Side-chain swaps in an antibody Fv against a sigma 54 modulation protein

The starting design is an antibody Fv that sits across the strands and an adjoining loop of its target, the sigma 54 modulation protein / S30EA ribosomal protein from Planctomycetota (possibly a single domain of it). All structures and binding effects here are inferred by computation, and none is observed experimentally.

Target: MAISVHARGIRMTESLKSWVETKLESAVSRLGHRGQSVRVLLFDENGPNRGGEDKACRVVVRMARNETLVVEDKDVHIHALVDRVCDRIALAIDRRAERRRAHR

Starting design: VH: QVHLVQSGSELKKPGASVKVSCKASGYTITKYNIKWVRQAPGQGLEWMGWINTKTGEPAYAQGFTGRFVFSLDTSVDTAFLEISSLKTEDTGIYYCATTLPIDPDDDGYNLFALNVWGRGTLVTVSS VL: QSVLTQPPSASGTPGQSVNISCSGSSSDILENFVYWYQQLPGTAPKLLIYRDNNRPSGVPDRFSGSKSDTSASLAISGLRSEDEADYYCATLEGMSTDILFGGGTKLTVL

Co-folded model of the target and the binder:
């Protein structure tokens, strides 16, 4: 499964890139061979809370049969942001798996 | 209650400069980024880029990295678009827009849904 | 550069349904959210559909959005004369923060 990490307005160090890739690999691991690609955009976005320098994260998971899962979020802290996005991805994958079993 | 108030029409000659304004009303401009969209006469919408209203850092679309400058004056809640060395092909309506939260129960933000638009500023460049 | 292609015009009679198509790459349409804007003559665009198929408050349910791999569609049922406008689809361009607009469709209600 190919994972690509992109950034705009955020410095993408190799350590940050590697950490993000590891977190995403764990989050999508339950897809197995159904997962085709994961694409991540990290960028600096202004938000409604505290007028802060919000970091934003957009993840697209492409699956078999042209099925996609898109999660967007933002936080002032980039590591907390990525952790929360990964948790939401993992939960969404589990919900899809439960619906597939329920229909059998 | 939230709206963006844009400055009036401009008539300019080629080679001149223009500075159009976009004032946030009903909120503090640093809360939401300002996006800029152009529409030439009889043409479609064209993305120009955006400015981070907290940091003042602009992000320009390809084709708008030269004569176009986004800026802010947060003391008066106003974003600006300046166009230098005006050309006749710069004639068009220039919109500012922003993205306010649409649904508080949404699991994700709608970061690029342009749900608040200014009325546009017509810039006419003719000799 | 990525392109979103719309028919330049569409027409219908009051009470009918019309679909406005929007074609592009899978990296733009399948892998991003699709938005639709309505532009009434002489006015600024208005957000009509967000996140593929959601309506903002105040947009009637006779407007609906759908998409497939490389195509999106705006459906307007119960067509009314006030629906005569230009309609634009939009996505993010690939994995960027740049919005890609379709060329627009002029809808005429006959």

Binder residues carry the prefix H: (heavy chain) or L: (light chain), and target residues carry none. Numbering is sequential along each chain. CDR-H1 and CDR-H2 hold the target loop around E45, N46 and P48, while CDR-H3 covers F43. The light chain lies over the strands, reaching R8, R39, R58 and R62.

Round 1. Summary for H:W50R with L:F33R: a predicted improvement. In CDR-H2, a tryptophan that grazes D44 becomes an arginine that forms a salt bridge with it. In CDR-L1, a ring resting on V70 and E72 gives way to a salt bridge with E72. Both acidic sites plausibly prefer a positive partner, though neither swap is tested alone. This becomes the running best.

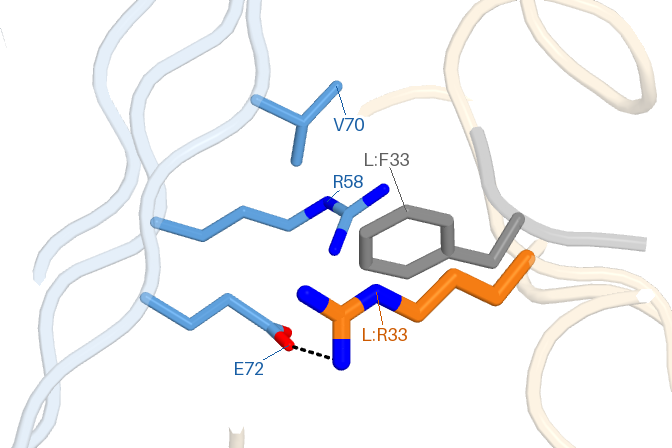
L:F33R beside target R58, V70 and E72, with the old side chain gray, the new one orange and target residues blue. These views use one predicted model apiece and draw its polar contacts as dashes; only those that persist from model to model count as bonds in the text.

Round 2. A quick pass on H:R50Y with L:L30F suggests much weaker predicted binding, with no reliable placement on the target. Tyrosine cannot keep the salt bridge to D44, and phenylalanine may be too rigid where the CDR-L1 leucine meets N66 and T68. Both swaps are dropped.

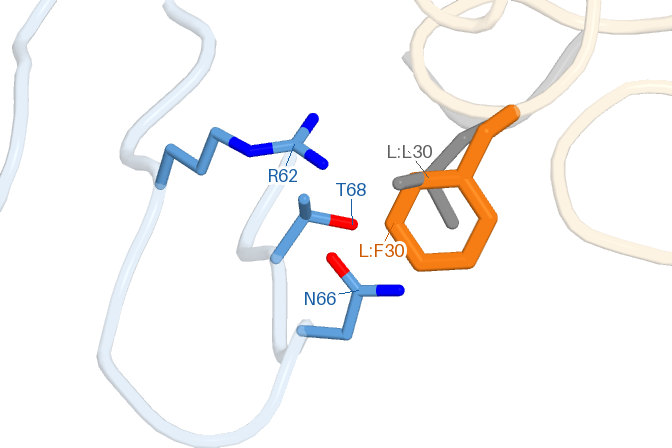
L:L30F beside target R62, N66 and T68.

Round 3. H:T53Q with L:E31M greatly weakens predicted binding and leaves the pose uncertain. In the running best, H:T53 hydrogen-bonds to N46, and L:E31 lies against V60 while bridging R39 and R62. Methionine lacks the charge for those arginines, and glutamine may overreach N46. Neither is kept.

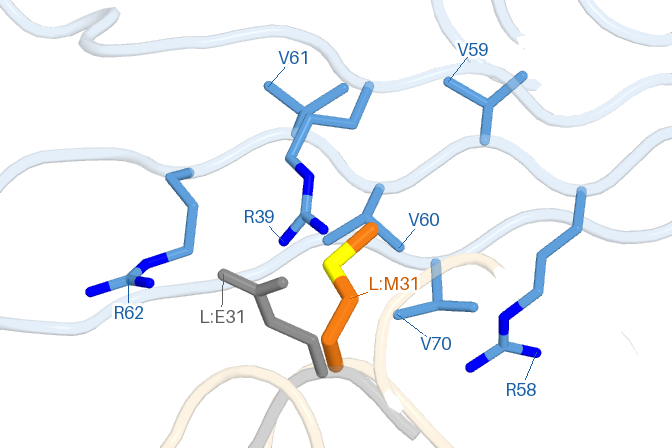
L:E31M laid onto the earlier pose, among target R39, R58, V59, V60, V61, R62 and V70.

Round 4. Predicted affinity after H:T30G with L:E31Q falls far below the running best, and no dependable pose emerges. H:T30 binds N46 through its backbone, which glycine retains, although with more flexibility. Glutamine keeps the shape of L:E31 without its charge, making the lost salt bridges the likelier cause. The pair is discarded.

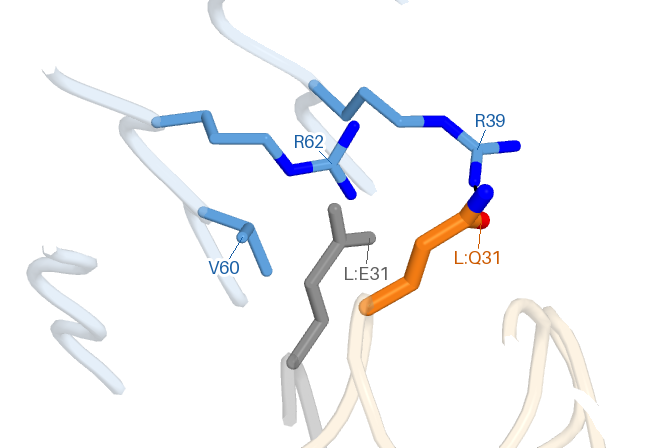
L:E31Q beside target R39, V60 and R62.

Round 5. If we introduce L:E31S and L:M95L, we see much looser predicted binding and an unresolved pose. Serine is short and uncharged, a poor partner for R39 and R62. In CDR-L3, branched leucine may not follow the surface of R39, V40 and L41 as methionine does. The running best stands.

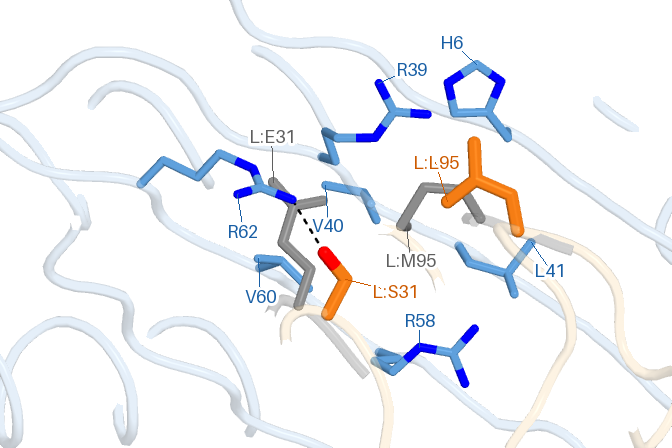
L:M95L and L:E31S beside target H6, R39, V40, L41, R58, V60 and R62.

Round 6. Summary for H:Y32V, H:N33E and H:T53V: a large predicted setback, with no trustworthy pose. All three positions face the target loop. The valines remove the ring against G47 and P48 and the hydroxyl that binds N46, while glutamate replaces a hydrogen-bond partner of E45 with a like charge. Any of these could contribute, and none is retained.

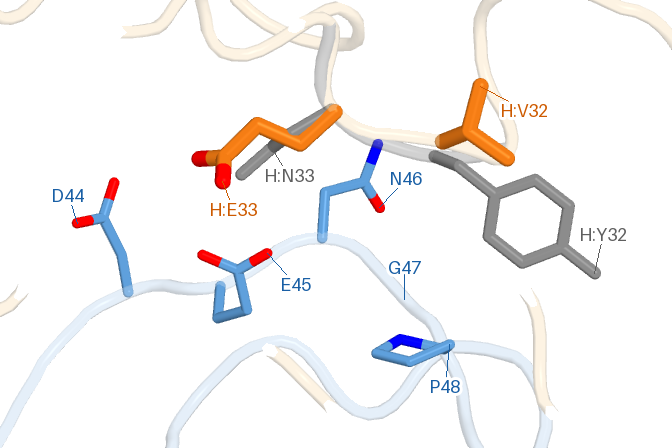
H:N33E and H:Y32V laid onto the earlier pose, beside target D44, E45, N46, G47 and P48.

Round 7. At first pass, H:N33D with H:T99E seems to hurt predicted binding. H:D33 keeps the backbone bond to N46, and H:E99 in CDR-H3 still touches P48, but both put negative charge near E45. The hydrogen bond to E45 disappears, and H:L111 leaves F43. Repulsion is a likely cause, and the swaps are dropped.

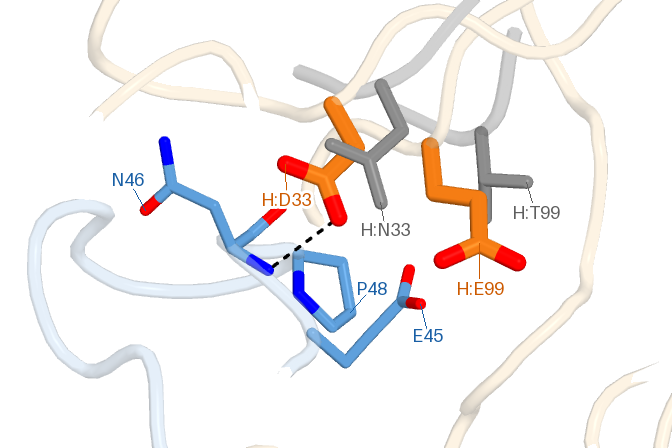
H:N33D and H:T99E beside target E45, N46 and P48.

Round 8. H:P101L, H:F112L and L:E31I together sharply weaken predicted binding, leaving no credible pose. The CDR-H3 swaps remove a rigid proline against P48 and an aromatic ring against F43. Isoleucine could suit V60 but cannot pair with R39 or R62. Blame cannot be apportioned, and the running best is unchanged.

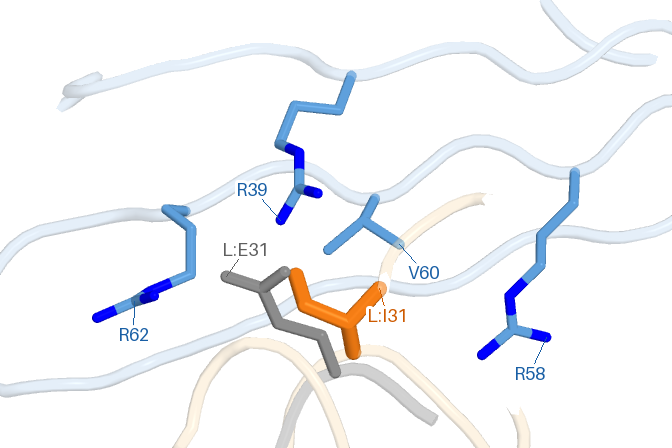
L:E31I laid onto the earlier pose, among target R39, R58, V60 and R62.

Round 9. With H:N33S and L:L30M, predicted affinity rises above that of the running best. Serine keeps the hydrogen bond to E45 and bonds more extensively with N46. Nearby, H:R50 engages the D44 backbone and bridges to E45, although H:K54 loses its salt bridge to D54. Methionine only brushes T68, so the small, neutral serine is the more plausible contributor. Both swaps are carried forward.

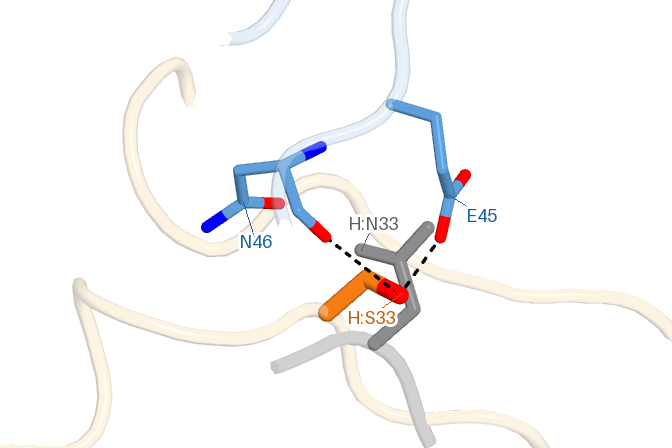
H:N33S beside target E45 and N46.

Round 10. Introducing H:K31R, H:N52D and L:S96L gives much looser predicted binding and a shifted pose. Position H:31 stays marginal, H:52 loosens its contact with N46, and L:96 loses its faint touch on L41 and R58. H:Y32 also leaves G47 and P48. An aspartate near the acidic D44 may unsettle this loop. The set is discarded.

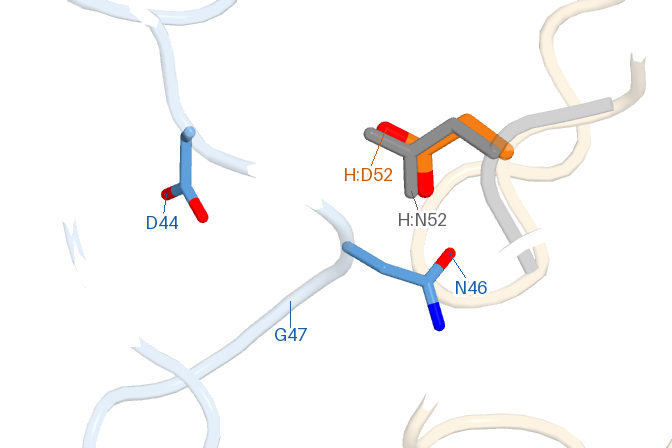
H:N52D beside target D44, N46 and G47, with the old binder laid onto the new pose.

Round 11. Summary for H:S33D, H:R50W and L:R33F: a major predicted setback, without a reliable pose. The two reversions give up salt bridges to E45 and E72, and aspartate again puts an acid where a hydrogen-bond donor meets E45. Poorer charge matching probably explains the loss. None is kept.

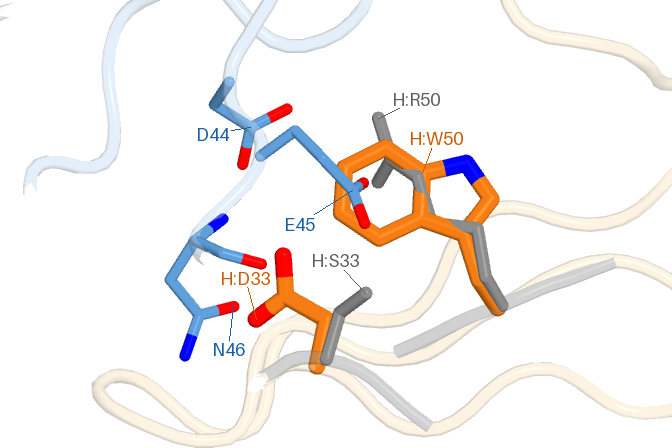
H:S33D and H:R50W laid onto the earlier pose, beside target D44, E45 and N46.

Round 12. A quick pass on H:L111Q with L:M95Y points to far weaker predicted binding, in a different pose. H:111 trades contact with F43, E45 and K74 for G47 and a hydrogen bond to the D44 backbone. L:Y95 touches H6 and L41 but not R39 or V40. The new polar bond apparently cannot replace the lost nonpolar fit, and both swaps are dropped.

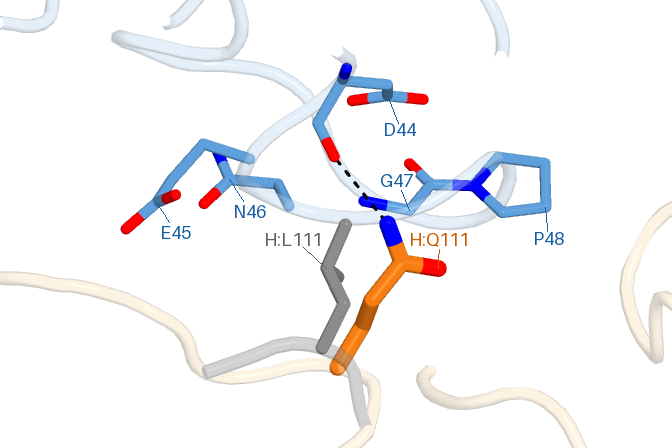
H:L111Q beside target D44, E45, N46, G47 and P48, with the old binder laid onto the new pose.

Round 13. H:T55D with H:Y109S has essentially no effect on predicted binding. A peripheral CDR-H2 threonine becomes a like charge near D44. In CDR-H3, serine gives up the tyrosine's contact with E72 and R88, only skimming E72. Meanwhile H:K54 regains D54, and H:D107 pairs backbones with D73. Gains and losses may cancel, and the running best stays.

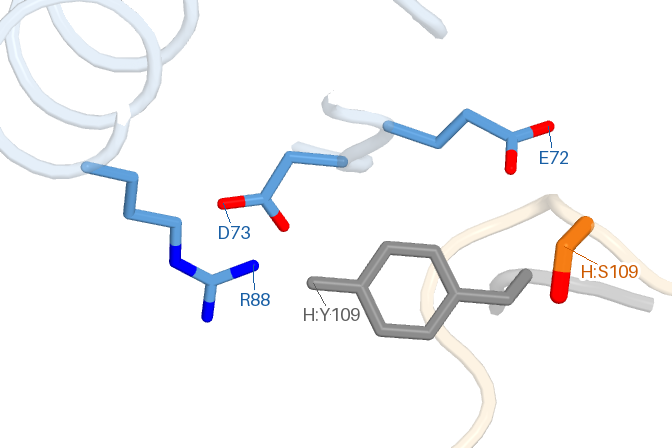
H:Y109S beside target E72, D73 and R88.

Round 14. Predicted affinity following H:T53Y, H:G108D and H:F112H drops far below the running best, and the placement is uncertain. Tyrosine may be too bulky where threonine binds N46, and histidine offers F43 a more polar ring. Aspartate could constrain CDR-H3 where glycine just reaches N49. All are discarded.

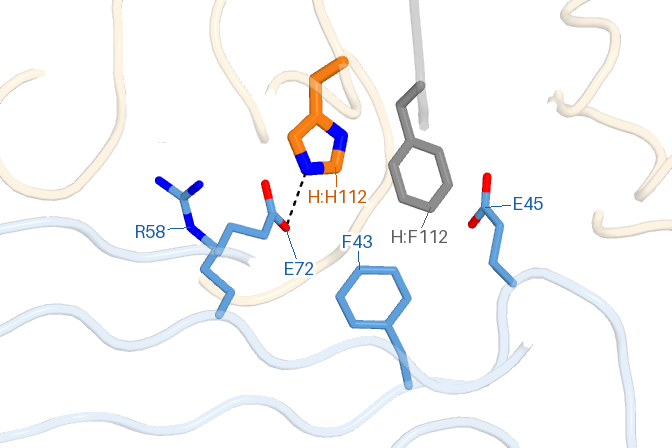
H:F112H beside target F43, E45, R58 and E72.

Round 15. If we introduce H:K31G, H:N52Q and H:Y109S, we see tighter predicted binding. Glycine replaces a loosely engaged lysine and pairs its backbone with G47. Glutamine, longer than asparagine, keeps contact with N46 and hydrogen-bonds to D44. H:S109 again gives up R88, and the D54 and D73 contacts of round 13 recur. Since that round is neutral, the new loop bonds are the likelier source of the gain. All three swaps enter the running best.

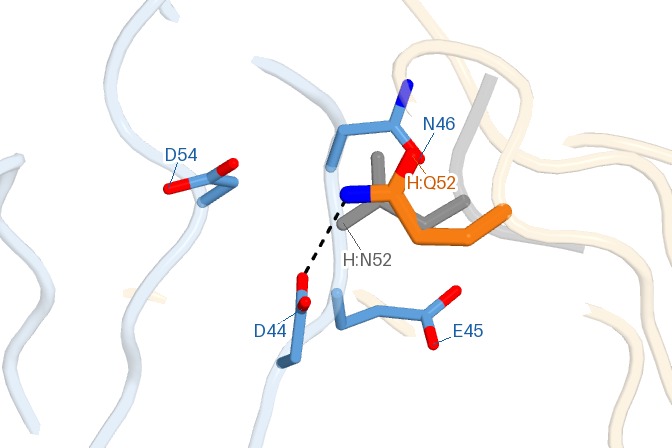
H:N52Q beside target D44, E45, N46 and D54.

Round 16. Summary for H:K54D with H:L111H: a large predicted setback. H:54 loses its bonds to D54 and the G52 backbone, touching G47 instead. Histidine hydrogen-bonds to N46 but abandons F43, and H:T30 and H:G31 lose their backbone bonds to the loop. Charge reversal and reduced nonpolar contact probably both contribute. Neither swap is kept.

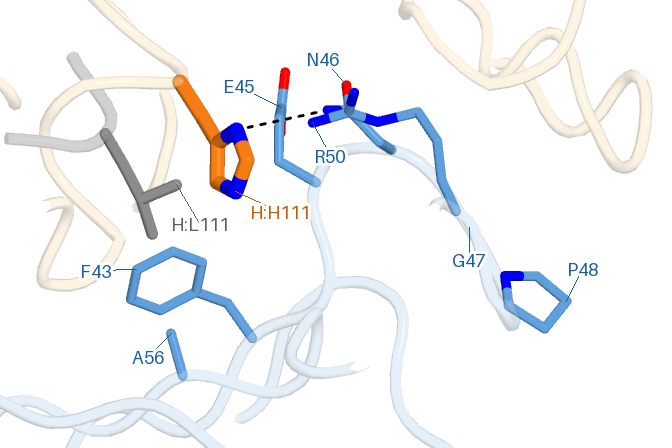
H:L111H beside target F43, E45, N46, G47, P48, R50 and A56.

Round 17. On a quick pass, H:Y32Q with H:S109D seems to hurt predicted binding severely. Glutamine still touches G47 and P48, though without a ring. H:D109 bridges to R88 and bonds to the E72 backbone, but sits near that residue's negative charge. L:R33 loses its salt bridge to E72, and L:N32 its hydrogen bond to R58. These losses may outweigh the gains, and the pair is dropped.

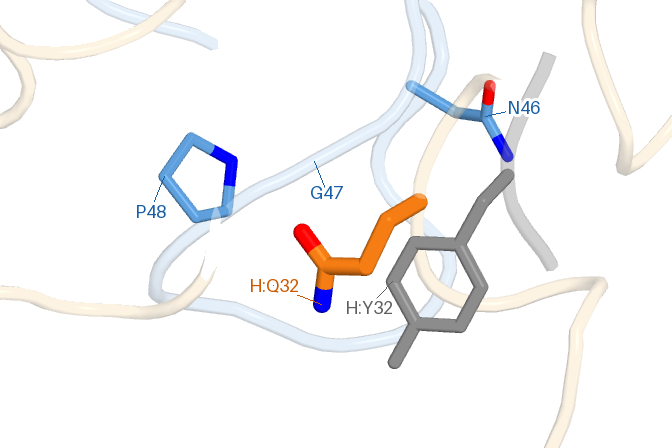
H:Y32Q beside target N46, G47 and P48.

The best design overall comes from round 15 and carries H:K31G, H:N33S, H:W50R, H:N52Q, H:Y109S, L:L30M and L:F33R. Its predicted binding is far better than that of the start, and its interface is modelled with confidence.

Final design: VH: QVHLVQSGSELKKPGASVKVSCKASGYTITGYSIKWVRQAPGQGLEWMGRIQTKTGEPAYAQGFTGRFVFSLDTSVDTAFLEISSLKTEDTGIYYCATTLPIDPDDDGSNLFALNVWGRGTLVTVSS VL: QSVLTQPPSASGTPGQSVNISCSGSSSDIMENRVYWYQQLPGTAPKLLIYRDNNRPSGVPDRFSGSKSDTSASLAISGLRSEDEADYYCATLEGMSTDILFGGGTKLTVL

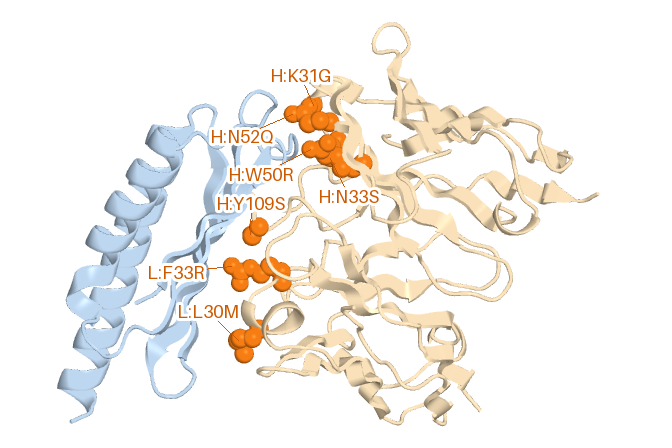
The final complex, with the target pale blue, the binder pale orange and side chains that differ from the start as orange spheres.

Because swaps are always made together, preferences at single positions remain inferences. The predictions favor a close polar grip on D44 through P48, with glycine at H:31, serine at H:33, glutamine at H:52, threonine at H:53 and tyrosine at H:32 against the proline. They favor matched charges: H:K35 and H:R50 for E45, H:K54 for D54, L:R33 for E72, and L:E31 for R39 and R62. Nonpolar contact comes from H:L111 and H:F112 over F43, and from L:M95 along V40 and L41, while the tyrosine at H:109 appears dispensable. The changes to avoid, on these predictions, are new acids near E45, D54 or E72, loss of the charge at L:31, replacement of H:T53, and polar side chains over F43.